Reading a Helical Minibinder Against a Nonlabens Sorting Domain, One Candidate at a Time

The target is a secretion system C-terminal sorting domain-containing protein from the bacterium Nonlabens; domains of this family typically mark proteins for export through the type IX secretion system. The binder is an 80-residue helical minibinder.

Target sequence: MKILILSFLLGVMGFSSNAIPLEQPTTVHFQLVQKPEKMTLLANPIKDGTLKLSFEHVRSESVNVVIINSLGKRVFESKRSLNNQTQVFDVSSLASGIYFLRVNTDQSNFVKKLIVQ

Starting binder sequence: SEEAKRALVESAYLGLASVEQNLEPDYEDADLYLKILKSARKEGVDSDDLRYPTYRFIDFFREHGIDEKKLQKIDDFINQ

Structure prediction before any mutation:
């Protein structure tokens, strides 16, 4: 489907609607002024009580890390200065189960399902 | 309590956000979402506060071909 949209291609178009032709496919590229921030949860499930997060292209001075259980209760919260790409948190107090991990930067709100064993 | 109600509404939005930010949602995510709705009903959360995230959740999962029977249970639950 999405690939097929790009294959309208050809000559761009002149597309089937006889509408005003667009001169170039500038609407195909996103105008990303800056690279998207990315957070990776490095170990899931957590088996040793250690939460490890990796950040790319994050420009914020710090991040706020919150873990919420399935009833919506915040069971861990920590604000951490981003000195390194990798941040490590002691979460050994969490019972085994499924949680939500919410990580906020100045620009982004990351949400991941977190599994604790 | 009002804090517990607000937490469960937030949990529903977190359930939605976690699947929208994951490209591979599965049946377990739908089961978790339904459990959140049941907990919210038990706590007395107004169904109107849950309709928006729930319909977004259902629409997202239909686009990913997840079990329609489970999605109908979620839809039935929010409308009772």
């Amino acid at each position: 489907m999405k690939i097929l949209i790009l294959s309208f291609l050809l000559g761009v178009m002149g597309f089937s609607s006889n509408a005003i032709p667009l001169e170039q496919p500038t609407t195909v590229h996103f105008q990303l002024v800056q690279k998207p921030e990315k957070m990776t949860l490095l170990a899931n499930p957590i088996k040793d009580g250690t939460l490890k997060l990796s950040f790319e292209h994050v420009r914020s001075e710090s991040v706020n890390v919150v873990i919420i259980n399935s009833l919506g209760k915040r069971v861990f919260e920590s604000k951490r200065s981003l000195n390194n790409q990798t941040q490590v948190f002691d979460v050994s107090s969490l019972a085994s189960g499924i949680y939500f991990l919410r990580v906020n930067t100045d620009q982004s709100n990351f949400v991941k399902k977190l599994i604790v064993q | 309590s009002e804090e517990a109600k607000r937490a469960l509404v937030e949990s529903a939005y977190l359930g939605l956000a976690s699947v929208e930010q994951n490209l591979e949602p599965d049946y377990e995510d739908a089961d978790l979402y339904l459990k959140i709705l049941k907990s919210a009903r038990k706590e007395g959360v107004d169904s109107d506060d849950l309709r928006y995230p729930t319909y977004r959740f259902i629409d997202f999962f239909r686009e990913h071909g997840i079990d329609e029977k489970k999605l109908q249970k979620i839809d039935d639950f929010i409308n009772q």

The site combines strands and a loop. The strands supply target residues Ile68, Ile98, Phe100, Arg102, Asn109, Phe110, Val111, Lys112, Lys113 and Ile115, and the loop supplies Ser70, Leu71 and Gly72. It therefore offers greasy surface, positive charge and exposed backbone.

The starting binder meets this site with two helices. On helix 1, Ala7 and Leu8 touch target Gly72 and Leu71, Leu14 lies against Ile68, Phe100 and Val111, and Ala17 and Ser18 also reach Val111. Glu10 forms a salt bridge with Arg102, while the side chains of Ser11 and Gln21 hydrogen-bond to target backbone. On helix 2, Asp29 pairs with Lys113, and Leu32 and Ile36 rest on Phe100.

Every structure here is a model, and "better" or "worse" reflects computed interface predictions, not affinities measured in a laboratory. Each candidate is compared with the baseline, meaning the best design so far, and replaces it only if it is predicted to do better.

The first candidate carries L14S on helix 1 and I36Y on helix 2. It is predicted to weaken binding greatly, so the baseline stays. Leu14 touches Ile68, Phe100 and Val111 on the target, and Ile36 touches Phe100. The model gives no dependable placement for the variant, so its new contacts are unknown. A likely factor is that serine is too small and polar to replace leucine on a greasy patch, though the tyrosine may also contribute.

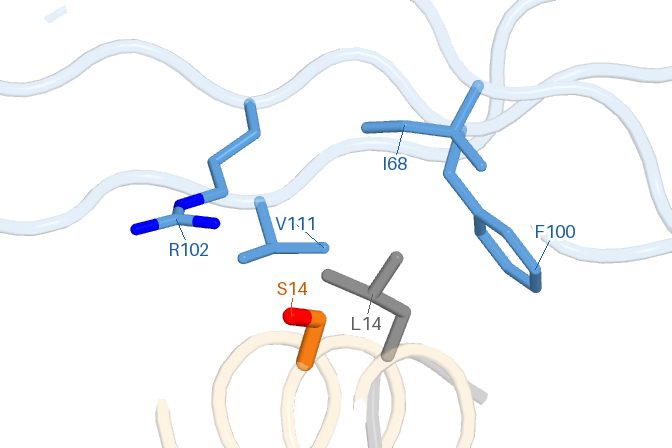
L14S, with the old side chain in gray, the new one in orange and target residues Ile68, Phe100, Arg102 and Val111 in blue; the variant is laid onto the earlier design's pose. Here and below, any dashes link polar atoms that lie close in one sampled model; the description keeps to bonds found in a majority of the models.

The next candidate combines A17Q on helix 1 with E28Q at helix 2. Predicted affinity increases by a large margin, and both substitutions enter the baseline. Residue 17 touches target Val111 before and after, while residue 28 keeps a light contact with Lys113 and adds one with Ile115. Asp29, already paired with Lys113, now also lies against it. The longer glutamine at 17 may cover more of the surface, but the pair was not separated.

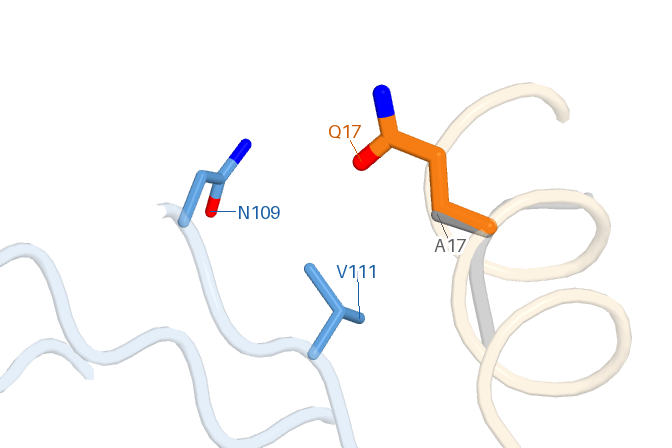
A17Q beside target residues Asn109 and Val111.

Next come S11A on helix 1 and Y27E on helix 2. The calculation favors the pair, a plain gain, and it joins the baseline. The side chain of Ser11 had hydrogen-bonded to the backbone of target Gly72; Ala11 gives that up and keeps only light contacts with Ser70, Leu71, Gly72 and Phe100. Residue 27 has no steady target contact in either form. Gln28 now rests on Ile98. Perhaps a small nonpolar residue suits this spot beside the loop, but the lost hydrogen bond leaves the gain only partly explained.

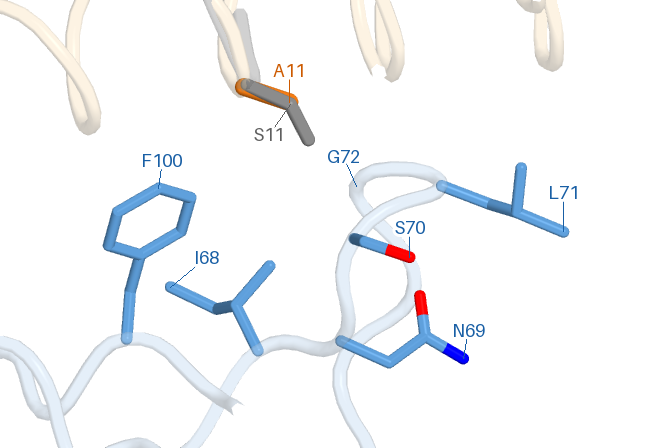
S11A beside target residues Ile68, Asn69, Ser70, Leu71, Gly72 and Phe100.

Another candidate brings four substitutions: A7G and G15A on helix 1, and Q28E and R41K on helix 2. Binding is predicted to weaken, and the baseline is unchanged. Gly7 touches Leu71 and Gly72 only lightly, whereas Ala15 gains a firmer contact with Phe100. At position 28, glutamine had lain against Ile98 and Lys113 and hydrogen-bonded to Lys113; glutamate holds no steady contact. Residue 41 touches nothing steadily in either form. The loss at 28 may matter most, though opposite charges alone would have suggested an attraction to Lys113.

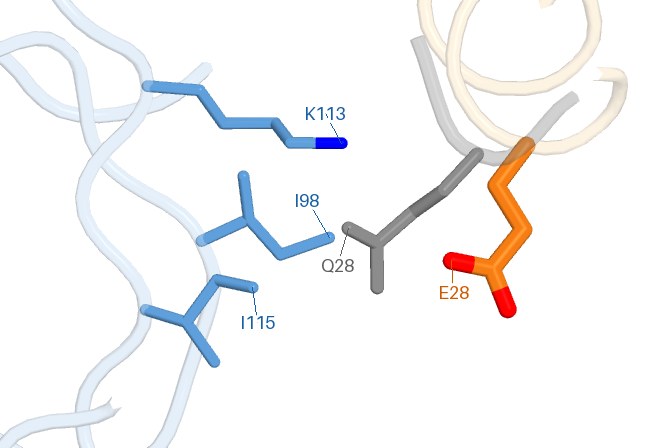
Q28E beside target residues Ile98, Lys113 and Ile115.

L14Y on helix 1 is then paired with D26E in the loop between the helices. The result is a large predicted loss, and the baseline holds. Leu14 covers Ile68, Phe100 and Val111, while Asp26 forms a salt bridge with Lys113. No reliable arrangement emerges for the variant. Tyrosine is bulkier than leucine and may not fit the same space; glutamate keeps the charge of aspartate but is longer, so either change could contribute.

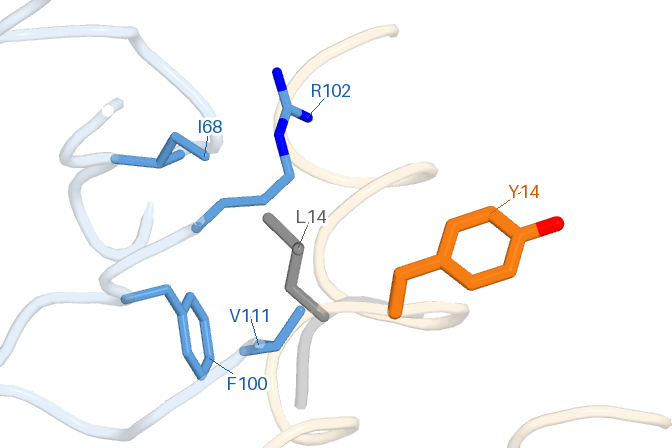
L14Y beside target residues Ile68, Phe100, Arg102 and Val111, with the variant laid onto the earlier design's pose.

Four helix 1 positions change together in the following candidate: A7L, L8M, L14G and Q21M. The calculation strongly disfavors it, and nothing carries forward. In the baseline, Ala7 touches Gly72, Leu8 touches Leu71, and Leu14 covers its three greasy neighbors. Gln21's side chain hydrogen-bonds to the backbone of Asn109 and Val111 and also lies against Phe110. The variant's pose cannot be trusted. Glycine removes the whole side chain at 14 and methionine cannot replace glutamine's polar group, but the four effects cannot be separated.

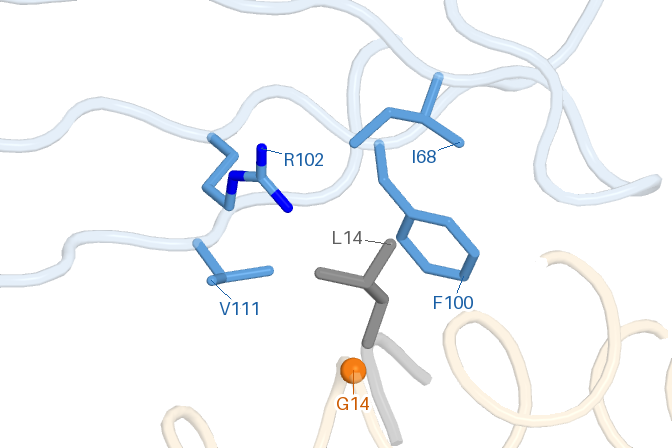
L14G beside target residues Ile68, Phe100, Arg102 and Val111, with the variant laid onto the earlier design's pose.

L8V on helix 1 and I36V on helix 2 form the next pair. Predicted affinity decreases, and the baseline remains. Yet Val8 still touches Leu71, and Val36 touches Ser70 as well as Phe100. Gln17 and Ser39 gain hydrogen bonds to target backbone, and Lys35 meets Ser70, while Ser18 loses Phe100 and Gln28 loses its hydrogen bond to Lys113. Contacts go both ways, so they do not settle the matter; the smaller valines may simply fill less space.

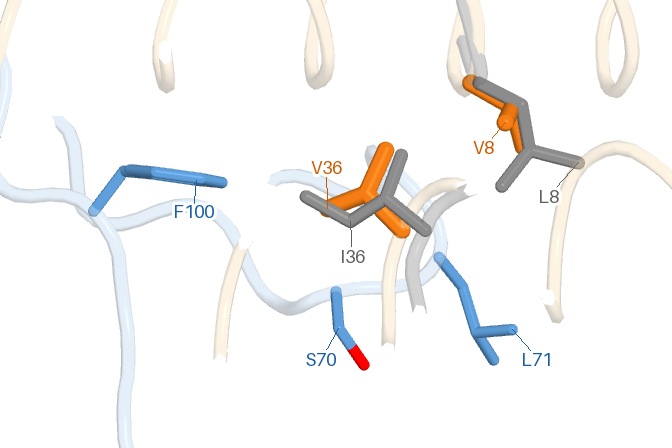
L8V and I36V beside target residues Ser70, Leu71 and Phe100.

The substitutions S18F and Q21V, both on helix 1, follow. Together they are predicted to diminish binding greatly, and the baseline is kept. Ser18 lies against Phe100, Val111 and Lys112, and Gln21 contributes its backbone hydrogen bonds and its contact with Phe110. The variant has no pose worth reading in detail. Phenylalanine is far larger than serine, and valine cannot form glutamine's hydrogen bonds, so both changes are plausible causes.

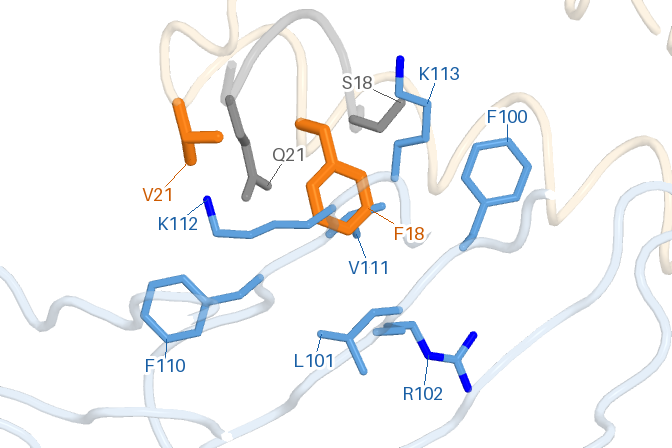
S18F and Q21V beside target residues Phe100, Leu101, Arg102, Phe110, Val111, Lys112 and Lys113, with the variant laid onto the earlier design's pose.

L8A on helix 1 now appears with L32M on helix 2. A large predicted loss follows, and the baseline stands. Here the model does show the new contacts: Ala8 no longer holds Leu71, while Met32 keeps Phe100 and adds Ile98 and Tyr99. Ser18 also loses Lys112. The likelier weakness is alanine's short side chain at position 8, since Met32 gains neighbors, but the pair was tested only together.

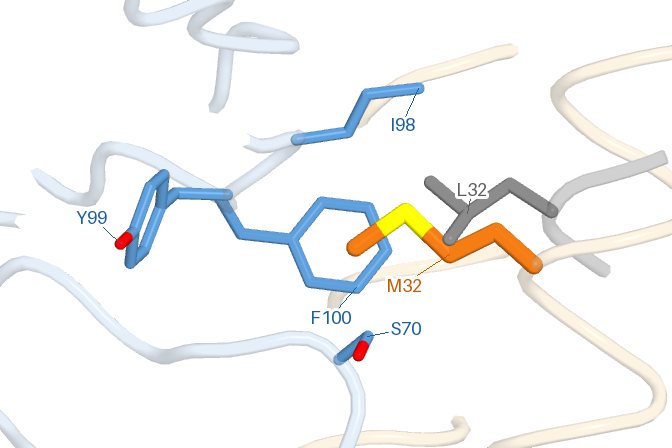
L32M beside target residues Ser70, Ile98, Tyr99 and Phe100.

A11H and L14Y sit close together on helix 1 in the next candidate. It is predicted to weaken binding by a wide margin, so the baseline does not move. Ala11 makes only light contact with the loop and Phe100, while Leu14 holds Ile68, Phe100 and Val111. The model cannot settle the variant's position. Both new side chains are larger than the old ones, so crowding is a reasonable inference.

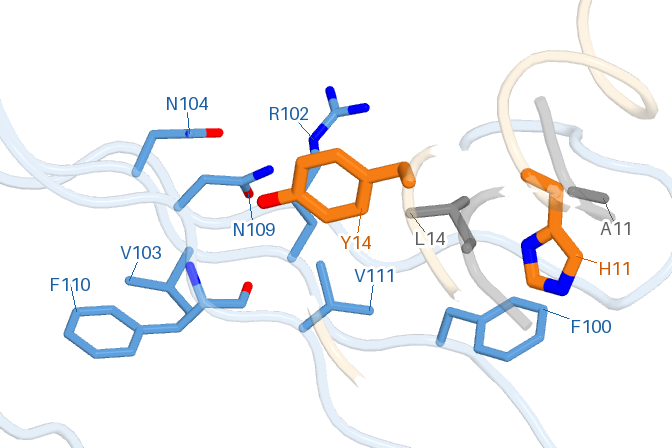
A11H and L14Y beside target residues Phe100, Arg102, Val103, Asn104, Asn109, Phe110 and Val111, with the variant laid onto the earlier design's pose.

A milder-looking pair comes next: L14I on helix 1 and L32V on helix 2. The calculation disfavors it heavily, and the baseline is retained. Leu14 meets Ile68, Phe100 and Val111; Leu32 meets Phe100. With no credible pose, the replacements' contacts remain unknown. Both new residues are still greasy, so hydrophobicity alone is evidently not enough; their different shape may be the problem.

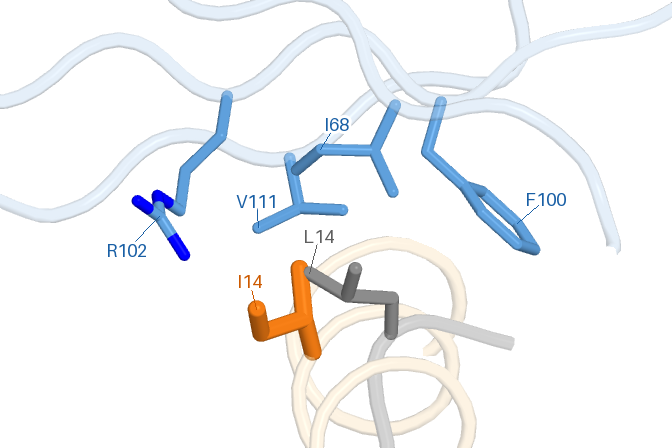
L14I beside target residues Ile68, Phe100, Arg102 and Val111, with the variant laid onto the earlier design's pose.

The candidate after that has A11Q and Q17Y, both on helix 1. Predicted affinity decreases sharply, leaving the baseline in place. Ala11 grazes Ser70, Leu71, Gly72 and Phe100, and Gln17 lies against Val111. The variant's placement is too uncertain to interpret. Each substitution adds bulk, which may disturb the close approach of helix 1, but the result does not show which one does the harm.

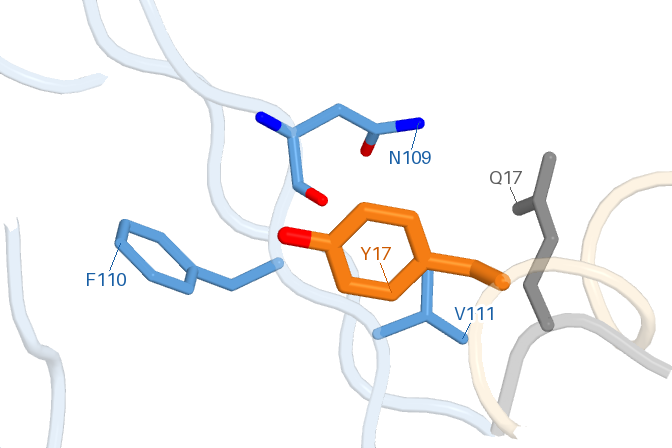
Q17Y beside target residues Asn109, Phe110 and Val111, with the variant laid onto the earlier design's pose.

Four substitutions then arrive together: L8F and S18Y on helix 1, D26V in the loop and I36L on helix 2. The outcome is a large predicted loss, and the baseline survives. Leu8 touches Leu71, Ser18 touches Phe100, Val111 and Lys112, Asp26 pairs with Lys113, and Ile36 touches Phe100. No new contacts can be read with confidence. Valine certainly removes the negative charge facing Lys113, but the share owed to each change is unknown.

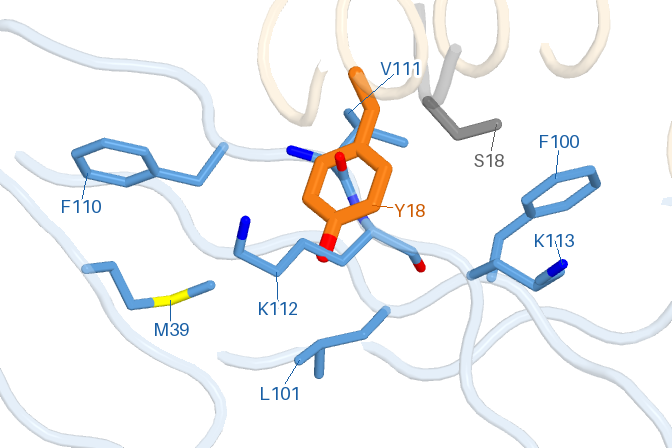
S18Y beside target residues Met39, Phe100, Leu101, Phe110, Val111, Lys112 and Lys113, with the variant laid onto the earlier design's pose.

A11W on helix 1 and Q28W on helix 2 place two tryptophans at the interface. Binding is predicted to weaken greatly, and the baseline is unaltered. Ala11 had only light contacts around the loop and Phe100; Gln28 had touched Ile98 and Lys113 and hydrogen-bonded to Lys113. The model finds no dependable arrangement for the pair. The size of tryptophan is the simplest suspect at both positions.

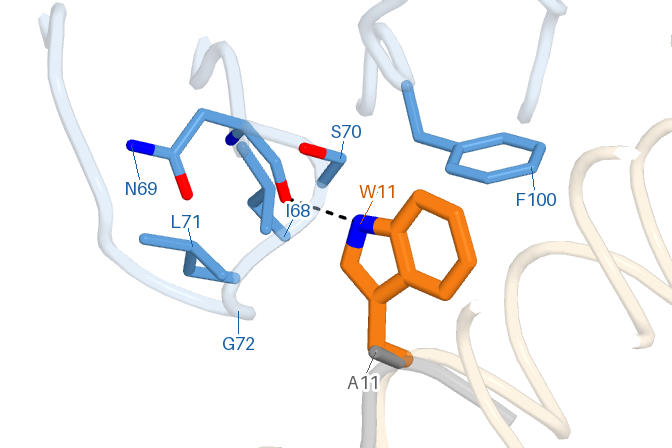
A11W beside target residues Ile68, Asn69, Ser70, Leu71, Gly72 and Phe100.

On helix 2, D29E is joined by S39L. The pair is strongly disfavored by the calculation and is not carried forward. Asp29 both touches Lys113 and forms a salt bridge with it, while Ser39 only grazes Leu71. The variant's pose is unreliable. Glutamate preserves the charge but lengthens the side chain, so length may matter here, although the larger, greasier leucine at 39 could also be responsible.

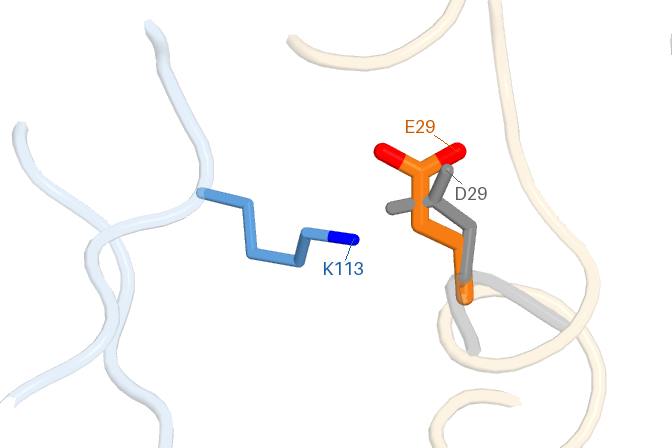
D29E beside target residue Lys113, with the variant laid onto the earlier design's pose.

A7G and G15A return on helix 1, this time with E24D in the loop and F61T on helix 3. This set is predicted to strengthen binding, a plain gain, and all four substitutions enter the baseline. Gly7 again touches Leu71 and Gly72 lightly, and Ala15 again meets Phe100. Residues 24 and 61 have no steady target contact before or after. Asn22 gains hydrogen bonds to the backbone of Val111 and to Lys112, while Ser18 loses Phe100. The new polar contacts may help, but no single substitution can claim the gain.

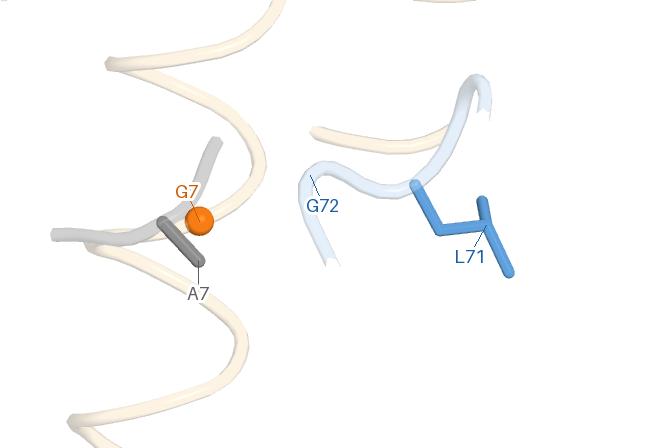
A7G beside target residues Leu71 and Gly72.

The next candidate changes L8M, E10T and Q17Y on helix 1 and D29Y on helix 2. It brings a large predicted loss, and the baseline stays as it was. Met8 still touches Leu71, but Thr10 loses the salt bridge with Arg102 and Tyr17 loses Val111. Tyr29 stays against Lys113 without the salt bridge. Gln21 gains contact with Val111, while Ser18 loses Val111 and Lys112 and Gln28 loses its contact with Lys113. Removing two negative charges that face positive target residues is a plausible reason.

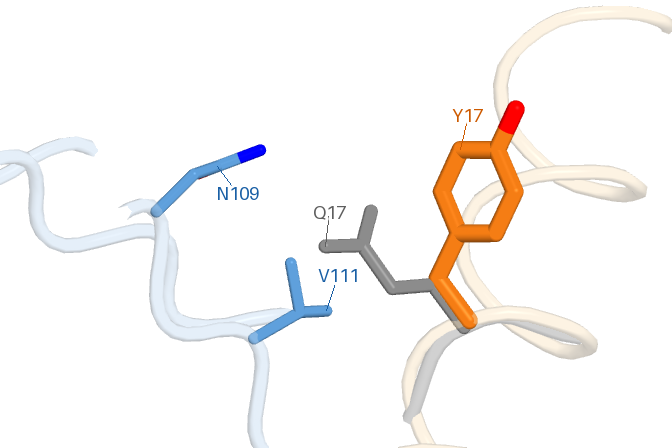
Q17Y beside target residues Asn109 and Val111.

With every candidate told, the best design is the baseline carrying A17Q, E28Q, S11A, Y27E, A7G, G15A, E24D and F61T. It is predicted to bind far better than the starting design.

Final binder sequence: SEEAKRGLVEAAYLALQSVEQNLDPDEQDADLYLKILKSARKEGVDSDDLRYPTYRFIDFTREHGIDEKKLQKIDDFINQ

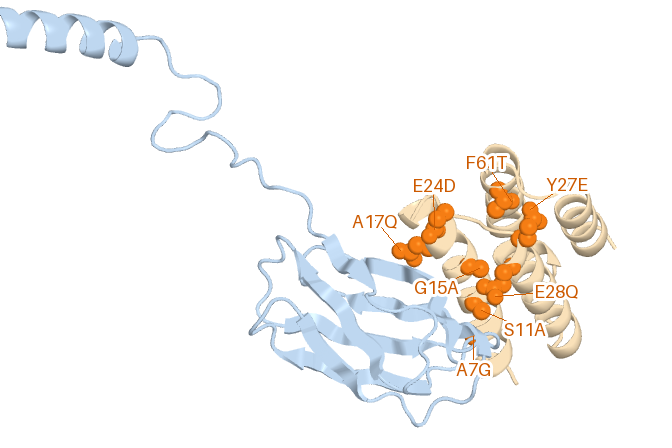
The whole final complex, with the target in pale blue, the binder in pale orange and the side chains that differ from the start as orange spheres.

What this target wants, as far as the predictions go, is a close-fitting greasy center framed by well-placed polar and negative groups. The center is binder Leu14 against Ile68, Phe100 and Val111. Serine, glycine, tyrosine and isoleucine there all came with large predicted losses, though always beside other substitutions. Leu8, Leu32 and Ile36 support it, and the predictions favor keeping them: every candidate that altered one did worse, even when greasy contacts survived.

Around position 11 the predictions favor something small. Alanine arrived with a gain, while histidine, glutamine and tryptophan came with large losses. Ser18 likewise did poorly as phenylalanine or tyrosine. Glutamine suits position 17 better than tyrosine, and Gln21 is best kept for its hydrogen bonds to target backbone. Glycine at 7 and alanine at 15 appeared in both a losing and a winning set, so their value depends on, or is masked by, their partners.

For the target's positive residues, the predictions favor Glu10 facing Arg102, and Asp26 and Asp29 facing Lys113. Glutamate did not substitute well in either aspartate's candidate, so charge alone may not suffice. At position 28, glutamine is favored over glutamate and tryptophan. The main things to avoid are bulky aromatics on the close face of helix 1, reshaped side chains at the greasy center, and the loss of negative charges facing Arg102 and Lys113. Because nearly all of these changes were tested in company, each lesson is a guide for further single-substitution tests, not a settled rule.